Student: What surface of the target does this antibody Fv cover?

Tutor: It lies across a helical face of a DUF1311 domain-containing protein from Pseudorhodobacter, where charged and polar side chains sit alongside exposed tyrosines. All structures and binding effects here are computed, not measured.

Student: The target sequence is: MDASCIGAASGICMEQPGGFTTQGMSQCTSAETEVWDGHLNRAYKARMAEITPDQKTALREAQRAWIAFRDADCGLQYQMFIDGTMRSNIYTGCMLEMTARRALALRDLGGM

The starting binder, numbered sequentially along each chain, is: VH: EVQLVESGGGLVQPGGSLRLSCAASGFPANVFDMNWVRQAPGKGLEWVGQIRRETKGSTTHYAESVKGRFTISRDDSKNSLYLQMNSLKTEDTAVYYCARLERRSGIDTLYWGQGTTVTVSS VL: DIVMTQTPLSLSVTPGQPASISCKSSQSLLNDDDDTLLNWVLQKPGQSPQRLIYEVSNRDSGVPDRFSGSGSGTDFTLKISRVEAEDVGVYYCMQDLNLLTFGQGTKLEIK

Modelled complex:
Amino acid sequence: MDASCIGAASGICMEQPGGFTTQGMSQCTSAETEVWDGHLNRAYKARMAEITPDQKTALREAQRAWIAFRDADCGLQYQMFIDGTMRSNIYTGCMLEMTARRALALRDLGGM
Amino acid sequence: EVQLVESGGGLVQPGGSLRLSCAASGFPANVFDMNWVRQAPGKGLEWVGQIRRETKGSTTHYAESVKGRFTISRDDSKNSLYLQMNSLKTEDTAVYYCARLERRSGIDTLYWGQGTTVTVSS
Amino acid sequence: DIVMTQTPLSLSVTPGQPASISCKSSQSLLNDDDDTLLNWVLQKPGQSPQRLIYEVSNRDSGVPDRFSGSGSGTDFTLKISRVEAEDVGVYYCMQDLNLLTFGQGTKLEIK
Repeated sequence: MDASCIGAASGICMEQPGGFTTQGMSQCTSAETEVWDGHLNRAYKARMAEITPDQKTALREAQRAWIAFRDADCGLQYQMFIDGTMRSNIYTGCMLEMTARRALALRDLGGM
Repeated sequence: EVQLVESGGGLVQPGGSLRLSCAASGFPANVFDMNWVRQAPGKGLEWVGQIRRETKGSTTHYAESVKGRFTISRDDSKNSLYLQMNSLKTEDTAVYYCARLERRSGIDTLYWGQGTTVTVSS
Repeated sequence: DIVMTQTPLSLSVTPGQPASISCKSSQSLLNDDDDTLLNWVLQKPGQSPQRLIYEVSNRDSGVPDRFSGSGSGTDFTLKISRVEAEDVGVYYCMQDLNLLTFGQGTKLEIK
């Protein structure tokens, strides 16, 4: 699994009845985000199990900062579309991209 | 910025009804599980109920103490949650909080509102 | 429902001394990813609740390292190595494995 897979599951989901509506697109994107979040959680746990106490502290702080940034940046994009019908789709797309790329980054950290 | 603002509290007689609101800012409320939690004066925290995120079917769940009397709903166009409280009892007197708990991304996050006060008395 | 039972319900501590709070769950809090979903929450007088510890032993942001959590299965402990005046309030354990449930709370006071 690599970056080329981002958006693939949500794209397939959107081809189903109702999937190409505003609500359907957000739901499909959120469902894929949950799959990538599972990968993220497994990668985070795997890294934590194999690193030193000082490295655990650094990873925890990095992940905490990343979550704060994700919330702020996706919240910013949500706020920039304050009255648009695509507002939630912008937010869920941001969450998908951020989550998927973080999952890959944490997996790749383990290959060092 | 993630914010939760509760409103709609007030004084109501036993047997009455009241609707609380929780306005969410900085995120669409339908993509996270959202909870209502209350605290009676001088008492501990008590979970009231949850509405699950849309990917989980927006199902609602309630504590036994409020089941059948309280209803949680969400209005996506207003990005708000509601707690409809019917057949209120003096035991329902409490500060009511809404909360977003997400156990994801390696580290859990928890956001609370400021609370809104409901007083049920004659 | 998962029942959370705290002991003691009240604790009076001299400043600088340690404190320990127990929490017992009616069932294991382990999820499918082998994470144990036990949290500790503090409510200081006149304030909204704030989380101290998630997943048994992980301190939330800004929480002093004098707070530590431990335990497994159904038995969990919050320890404060040196109690300070600012630590007064009510401490709750909370599970989020299946919905949310809180312990009864432990009121910590300075004597």

The first trial is heavy P to A at position 28, in CDR-H1, where proline rests against target Y78 and Y91. What happens?

Tutor: The variant is predicted to bind more tightly and becomes the best design so far. Alanine keeps the contact with target Y91, while heavy V2 and D76 reach target D71 and R87. Heavy I107 leaves target I67, and heavy Y111 loses its hydrogen bond to target D71. Removing the rigid ring may let the loop settle differently.

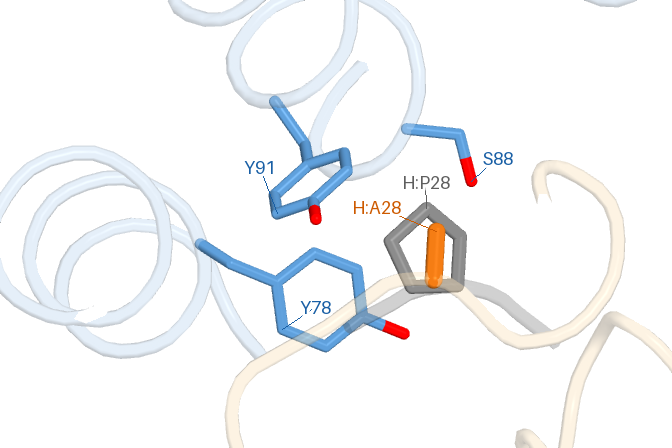
Heavy P to A at position 28, with the old side chain gray, the new one orange, and target Y78, S88 and Y91 blue. Each close-up shows one of several predicted models, with close polar atoms joined by dashes; a bond that most other predictions lack is treated as absent in the text.

Student: Next is heavy R to H at position 100, in CDR-H3. The arginine forms a salt bridge with target D71 but sits near the positive target R70.

Tutor: This ranks lower, so arginine stays. Histidine makes no lasting contact. Shorter and mostly neutral, it probably cannot replace the salt bridge, which seems to outweigh any repulsion.

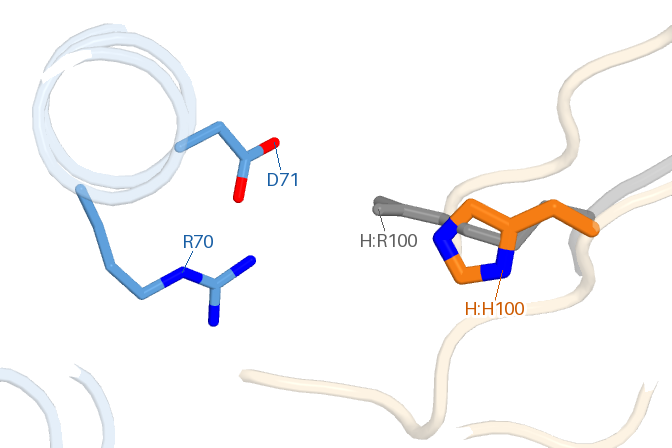
Heavy R to H at position 100, with target R70 and D71.

Student: What about heavy E to T at position 54 with heavy S to I at position 105? In CDR-H2, E54 hydrogen-bonds to target Q23 and Q27. In CDR-H3, S105 touches target I67, hydrogen-bonds to R70, and has backbone hydrogen bonds with D37, N41 and Q63.

Tutor: The pair scores about level with the best design so far and is not kept. Threonine leans on target Q27. Isoleucine nestles against target L40, N41, Y44 and Q63, retaining the backbone bond to N41. Added packing may offset the lost hydrogen bonds, but the substitutions cannot be judged separately.

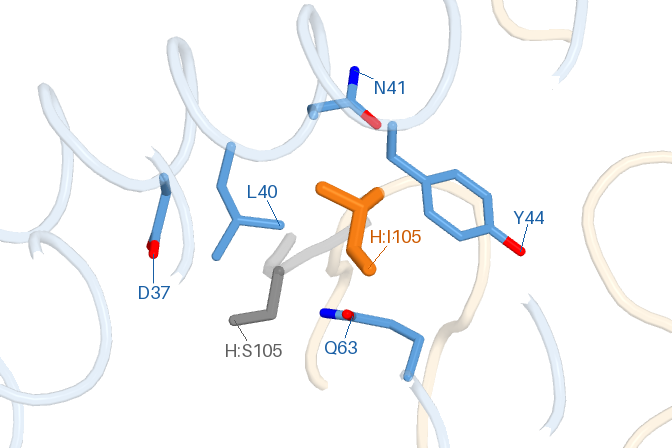
Heavy S to I at position 105, with the old binder overlaid on the new pose beside target D37, L40, N41, Y44 and Q63.

Student: And heavy Y to F at position 111? This CDR-H3 tyrosine now only grazes target D71.

Tutor: The ranking is essentially unchanged, and tyrosine remains. Phenylalanine has no stable contact, suggesting that the hydroxyl adds little in this design.

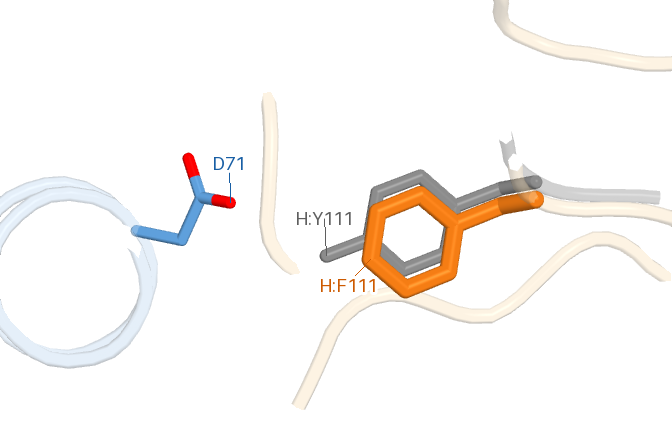
Heavy Y to F at position 111, with target D71.

Student: Then comes light D to E at position 33, in CDR-L1, where aspartate has a backbone hydrogen bond with target K45.

Tutor: Predicted binding is about the same, so aspartate stays. The longer glutamate keeps that bond and adds a salt bridge to target K45. Such a pair may gain little when it competes with water.

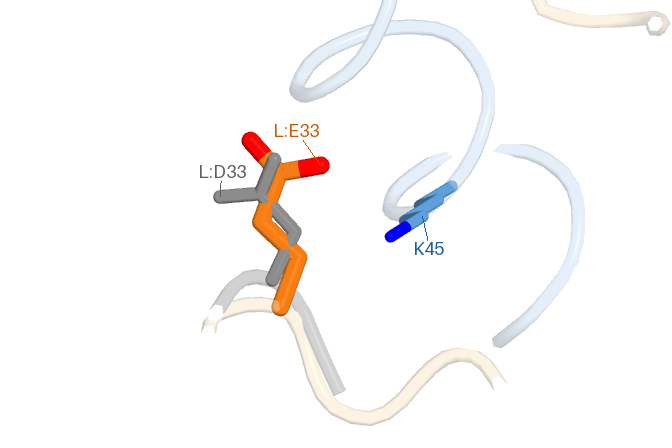
Light D to E at position 33, with target K45.

Student: How does heavy K to Y at position 56 fare? This CDR-H2 lysine has no regular partner on the target.

Tutor: It ranks about level and is set aside. Tyrosine lies against target E34, and heavy I107 regains target I67, but heavy E102 comes near the similarly negative target D71. These effects may cancel.

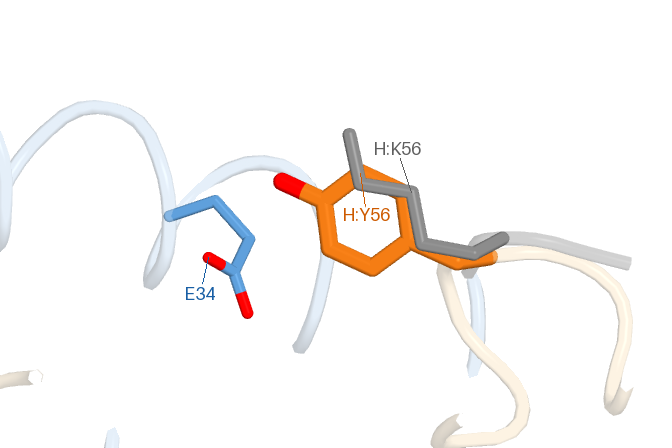
Heavy K to Y at position 56, with target E34.

Student: The next trial combines heavy R to N at position 100 with light D to W at position 33. The old residues supply the salt bridge to target D71 and the backbone bond to target K45.

Tutor: It is predicted to bind far more weakly, and neither substitution is kept. The pose is too uncertain to assign contacts. Losing arginine is a plausible cause, given the histidine result, but the bulky tryptophan could also contribute.

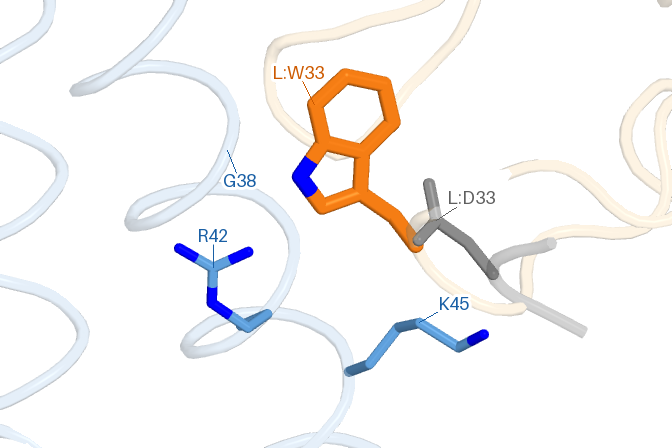
Light D to W at position 33, with target G38, R42 and K45.

Student: What of heavy N to G at position 30, where the CDR-H1 asparagine just brushes target S26?

Tutor: It scores much the same and is not carried forward. Glycine holds no contact. Elsewhere, heavy N79 gains a hydrogen bond to target Y78, while heavy E54 loses its bond to target Q23. The asparagine side chain appears dispensable.

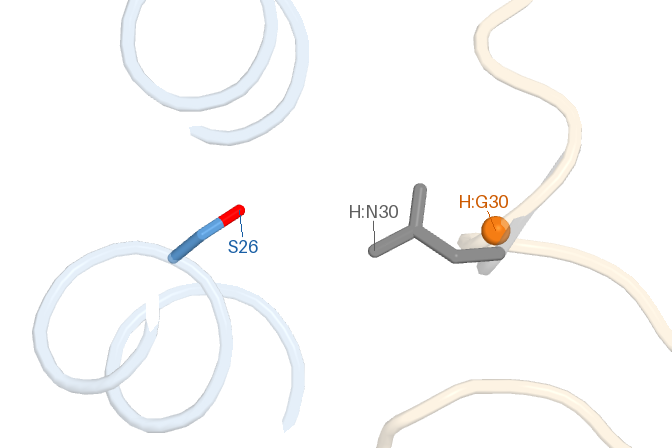
Heavy N to G at position 30, with target S26.

Student: Now heavy N to S at position 30 comes with light N to I at position 58, in CDR-L2. The asparagines make only glancing contact with target S26 and R60, respectively.

Tutor: Together they score above the best design so far, and both are kept. Serine has no persistent partner, while isoleucine presses against target R60. Heavy I107 shifts from target R64 to I67, and heavy S105 loses its bond to target R70. Isoleucine may suit the hydrocarbon stretch of the arginine side chain, though neither substitution is tested alone.

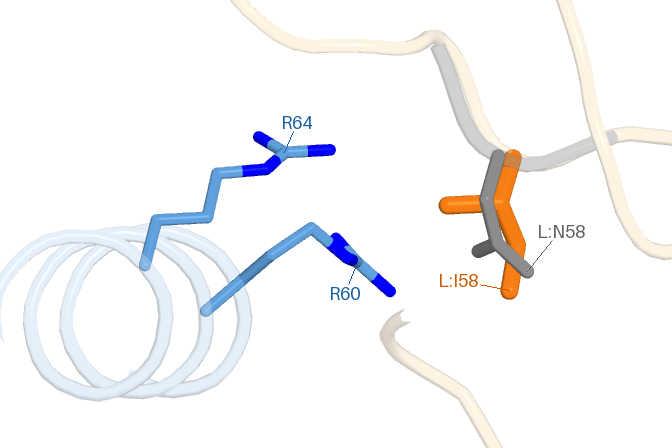
Light N to I at position 58, with target R60 and R64.

Student: And heavy D to S at position 108? This CDR-H3 aspartate makes no sustained contact with the target.

Tutor: The design ranks higher, and serine is carried forward. It makes no sustained contact either, although neighbouring heavy I107 trades target Y44 for R64. The contacts do not explain the gain; an effect on loop shape or charge is possible.

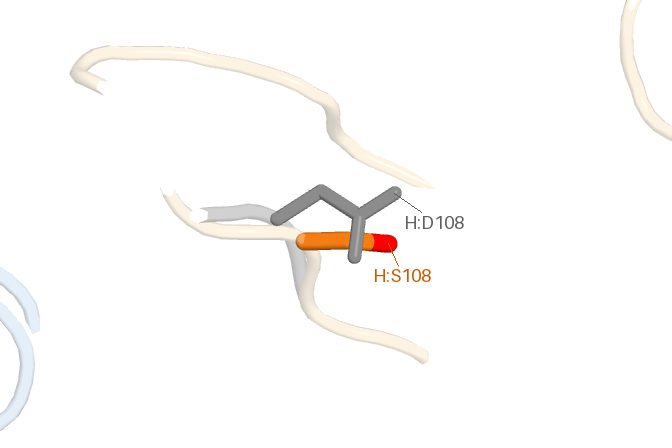
Heavy D to S at position 108, with no target residue near enough to draw.

Student: What happens with heavy E to S at position 54, replacing the glutamate that hydrogen-bonds to target Q23 and Q27?

Tutor: Predicted binding hardly moves, and glutamate stays. Serine loses those contacts, while heavy R104 gains a salt bridge to target D37 and heavy S105 loses backbone bonds to target D37 and Q63. As in the threonine trial, the glutamate's bonds seem replaceable.

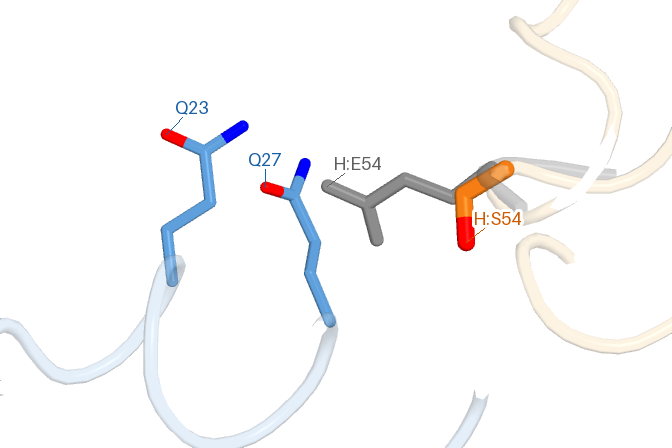
Heavy E to S at position 54, with target Q23 and Q27.

Student: Next are heavy A to P at position 28 and heavy I to F at position 107. Alanine now touches target Y78 and Y91, and the CDR-H3 isoleucine sits against target Q63, R64 and I67.

Tutor: This combination scores below the best design so far and is dropped. Proline adds target S88, and phenylalanine exchanges target R64 for Y44. Heavy V2, V31 and D76 lose their contacts with target D71, Y91 and R87. That partly reverses the first trial, so proline may bear some of the cost, but phenylalanine's share is unknown.

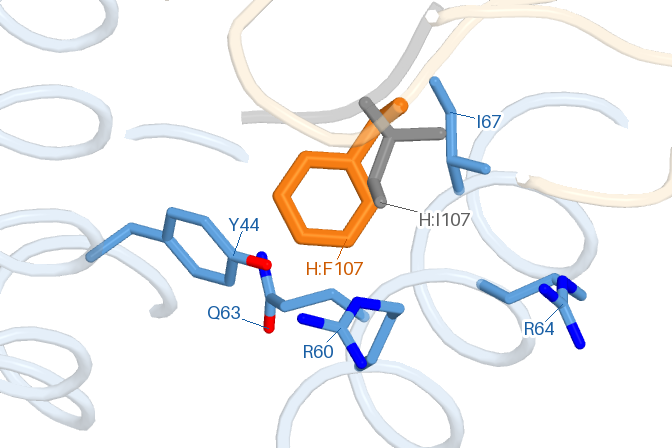
Heavy I to F at position 107, with target Y44, R60, Q63, R64 and I67.

Student: How about heavy R to H at position 53? This CDR-H2 arginine forms a salt bridge with target E34.

Tutor: The variant is predicted to bind more weakly, so arginine remains. Histidine scarcely reaches target E34, and heavy E54 swaps its bonds to target Q23 and Q27 for S26. Arginine's length and charge probably anchor this loop.

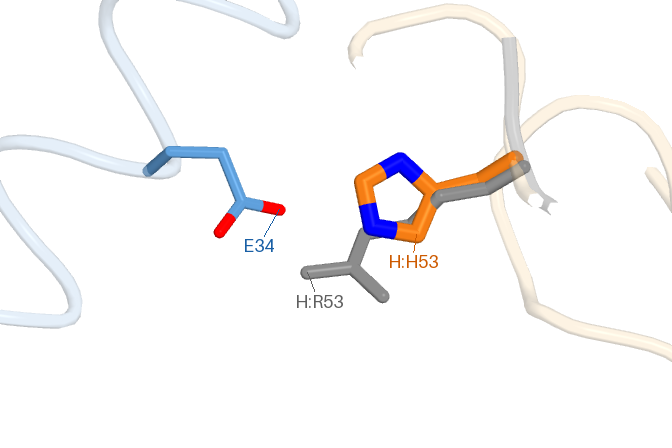
Heavy R to H at position 53, with target E34.

Student: And heavy R to W at position 100, replacing the arginine paired with target D71 near R70?

Tutor: It ranks far lower and is discarded. Tryptophan finds no stable contact, and heavy V2 also leaves target D71. Bulk apparently cannot stand in for positive charge, which fits every replacement tried here.

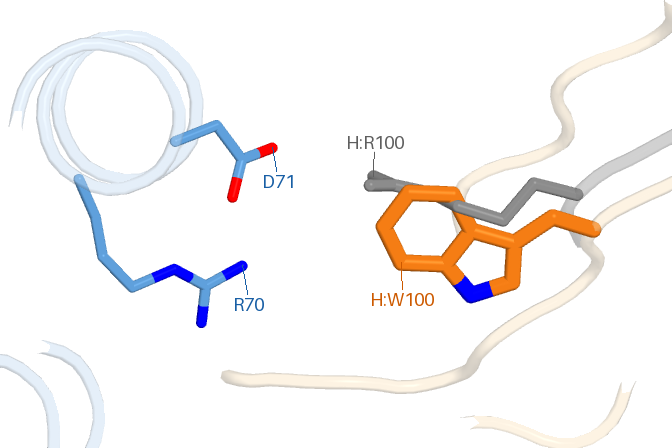
Heavy R to W at position 100, with target R70 and D71.

Student: Which design is best overall?

Tutor: It carries heavy P to A at position 28, N to S at position 30 and D to S at position 108, plus light N to I at position 58. It is predicted to bind far more tightly than the start, with a confidently modelled interface.

Its sequence is: VH: EVQLVESGGGLVQPGGSLRLSCAASGFAASVFDMNWVRQAPGKGLEWVGQIRRETKGSTTHYAESVKGRFTISRDDSKNSLYLQMNSLKTEDTAVYYCARLERRSGISTLYWGQGTTVTVSS VL: DIVMTQTPLSLSVTPGQPASISCKSSQSLLNDDDDTLLNWVLQKPGQSPQRLIYEVSIRDSGVPDRFSGSGSGTDFTLKISRVEAEDVGVYYCMQDLNLLTFGQGTKLEIK

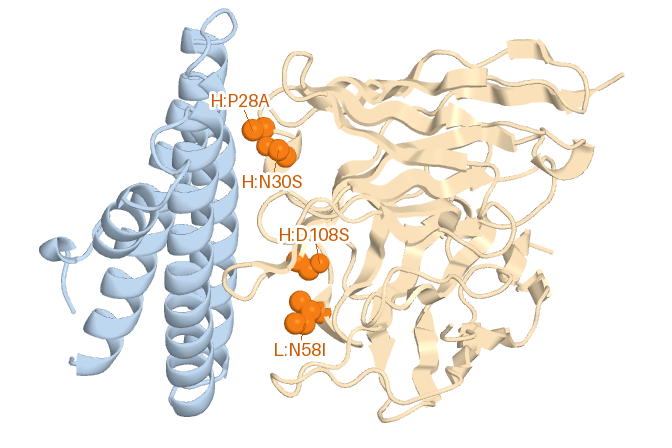
The whole final complex, with the target pale blue, the binder pale orange, and side chains that differ from the start as orange spheres.

Student: So what does this target want from a binder?

Tutor: The predictions favor long, positive side chains at heavy positions 100 and 53, facing target D71 and E34. Heavy F27, A28, V31 and F32 form a nonpolar patch around target Y91, with alanine preferred to proline at 28. Heavy S105 and G106 make backbone bonds with target N41, heavy I107 covers target Q63, R64 and I67, and light D35 pairs with target K45.

They also favor serine over aspartate at heavy position 108 and, as a pair, heavy S30 with a nonpolar light I58 against target R60. Extra contacts from light E33 or heavy Y56 bring no clear predicted gain. Avoid combining heavy P28 with F107, and avoid giving up either anchoring arginine, especially heavy R100.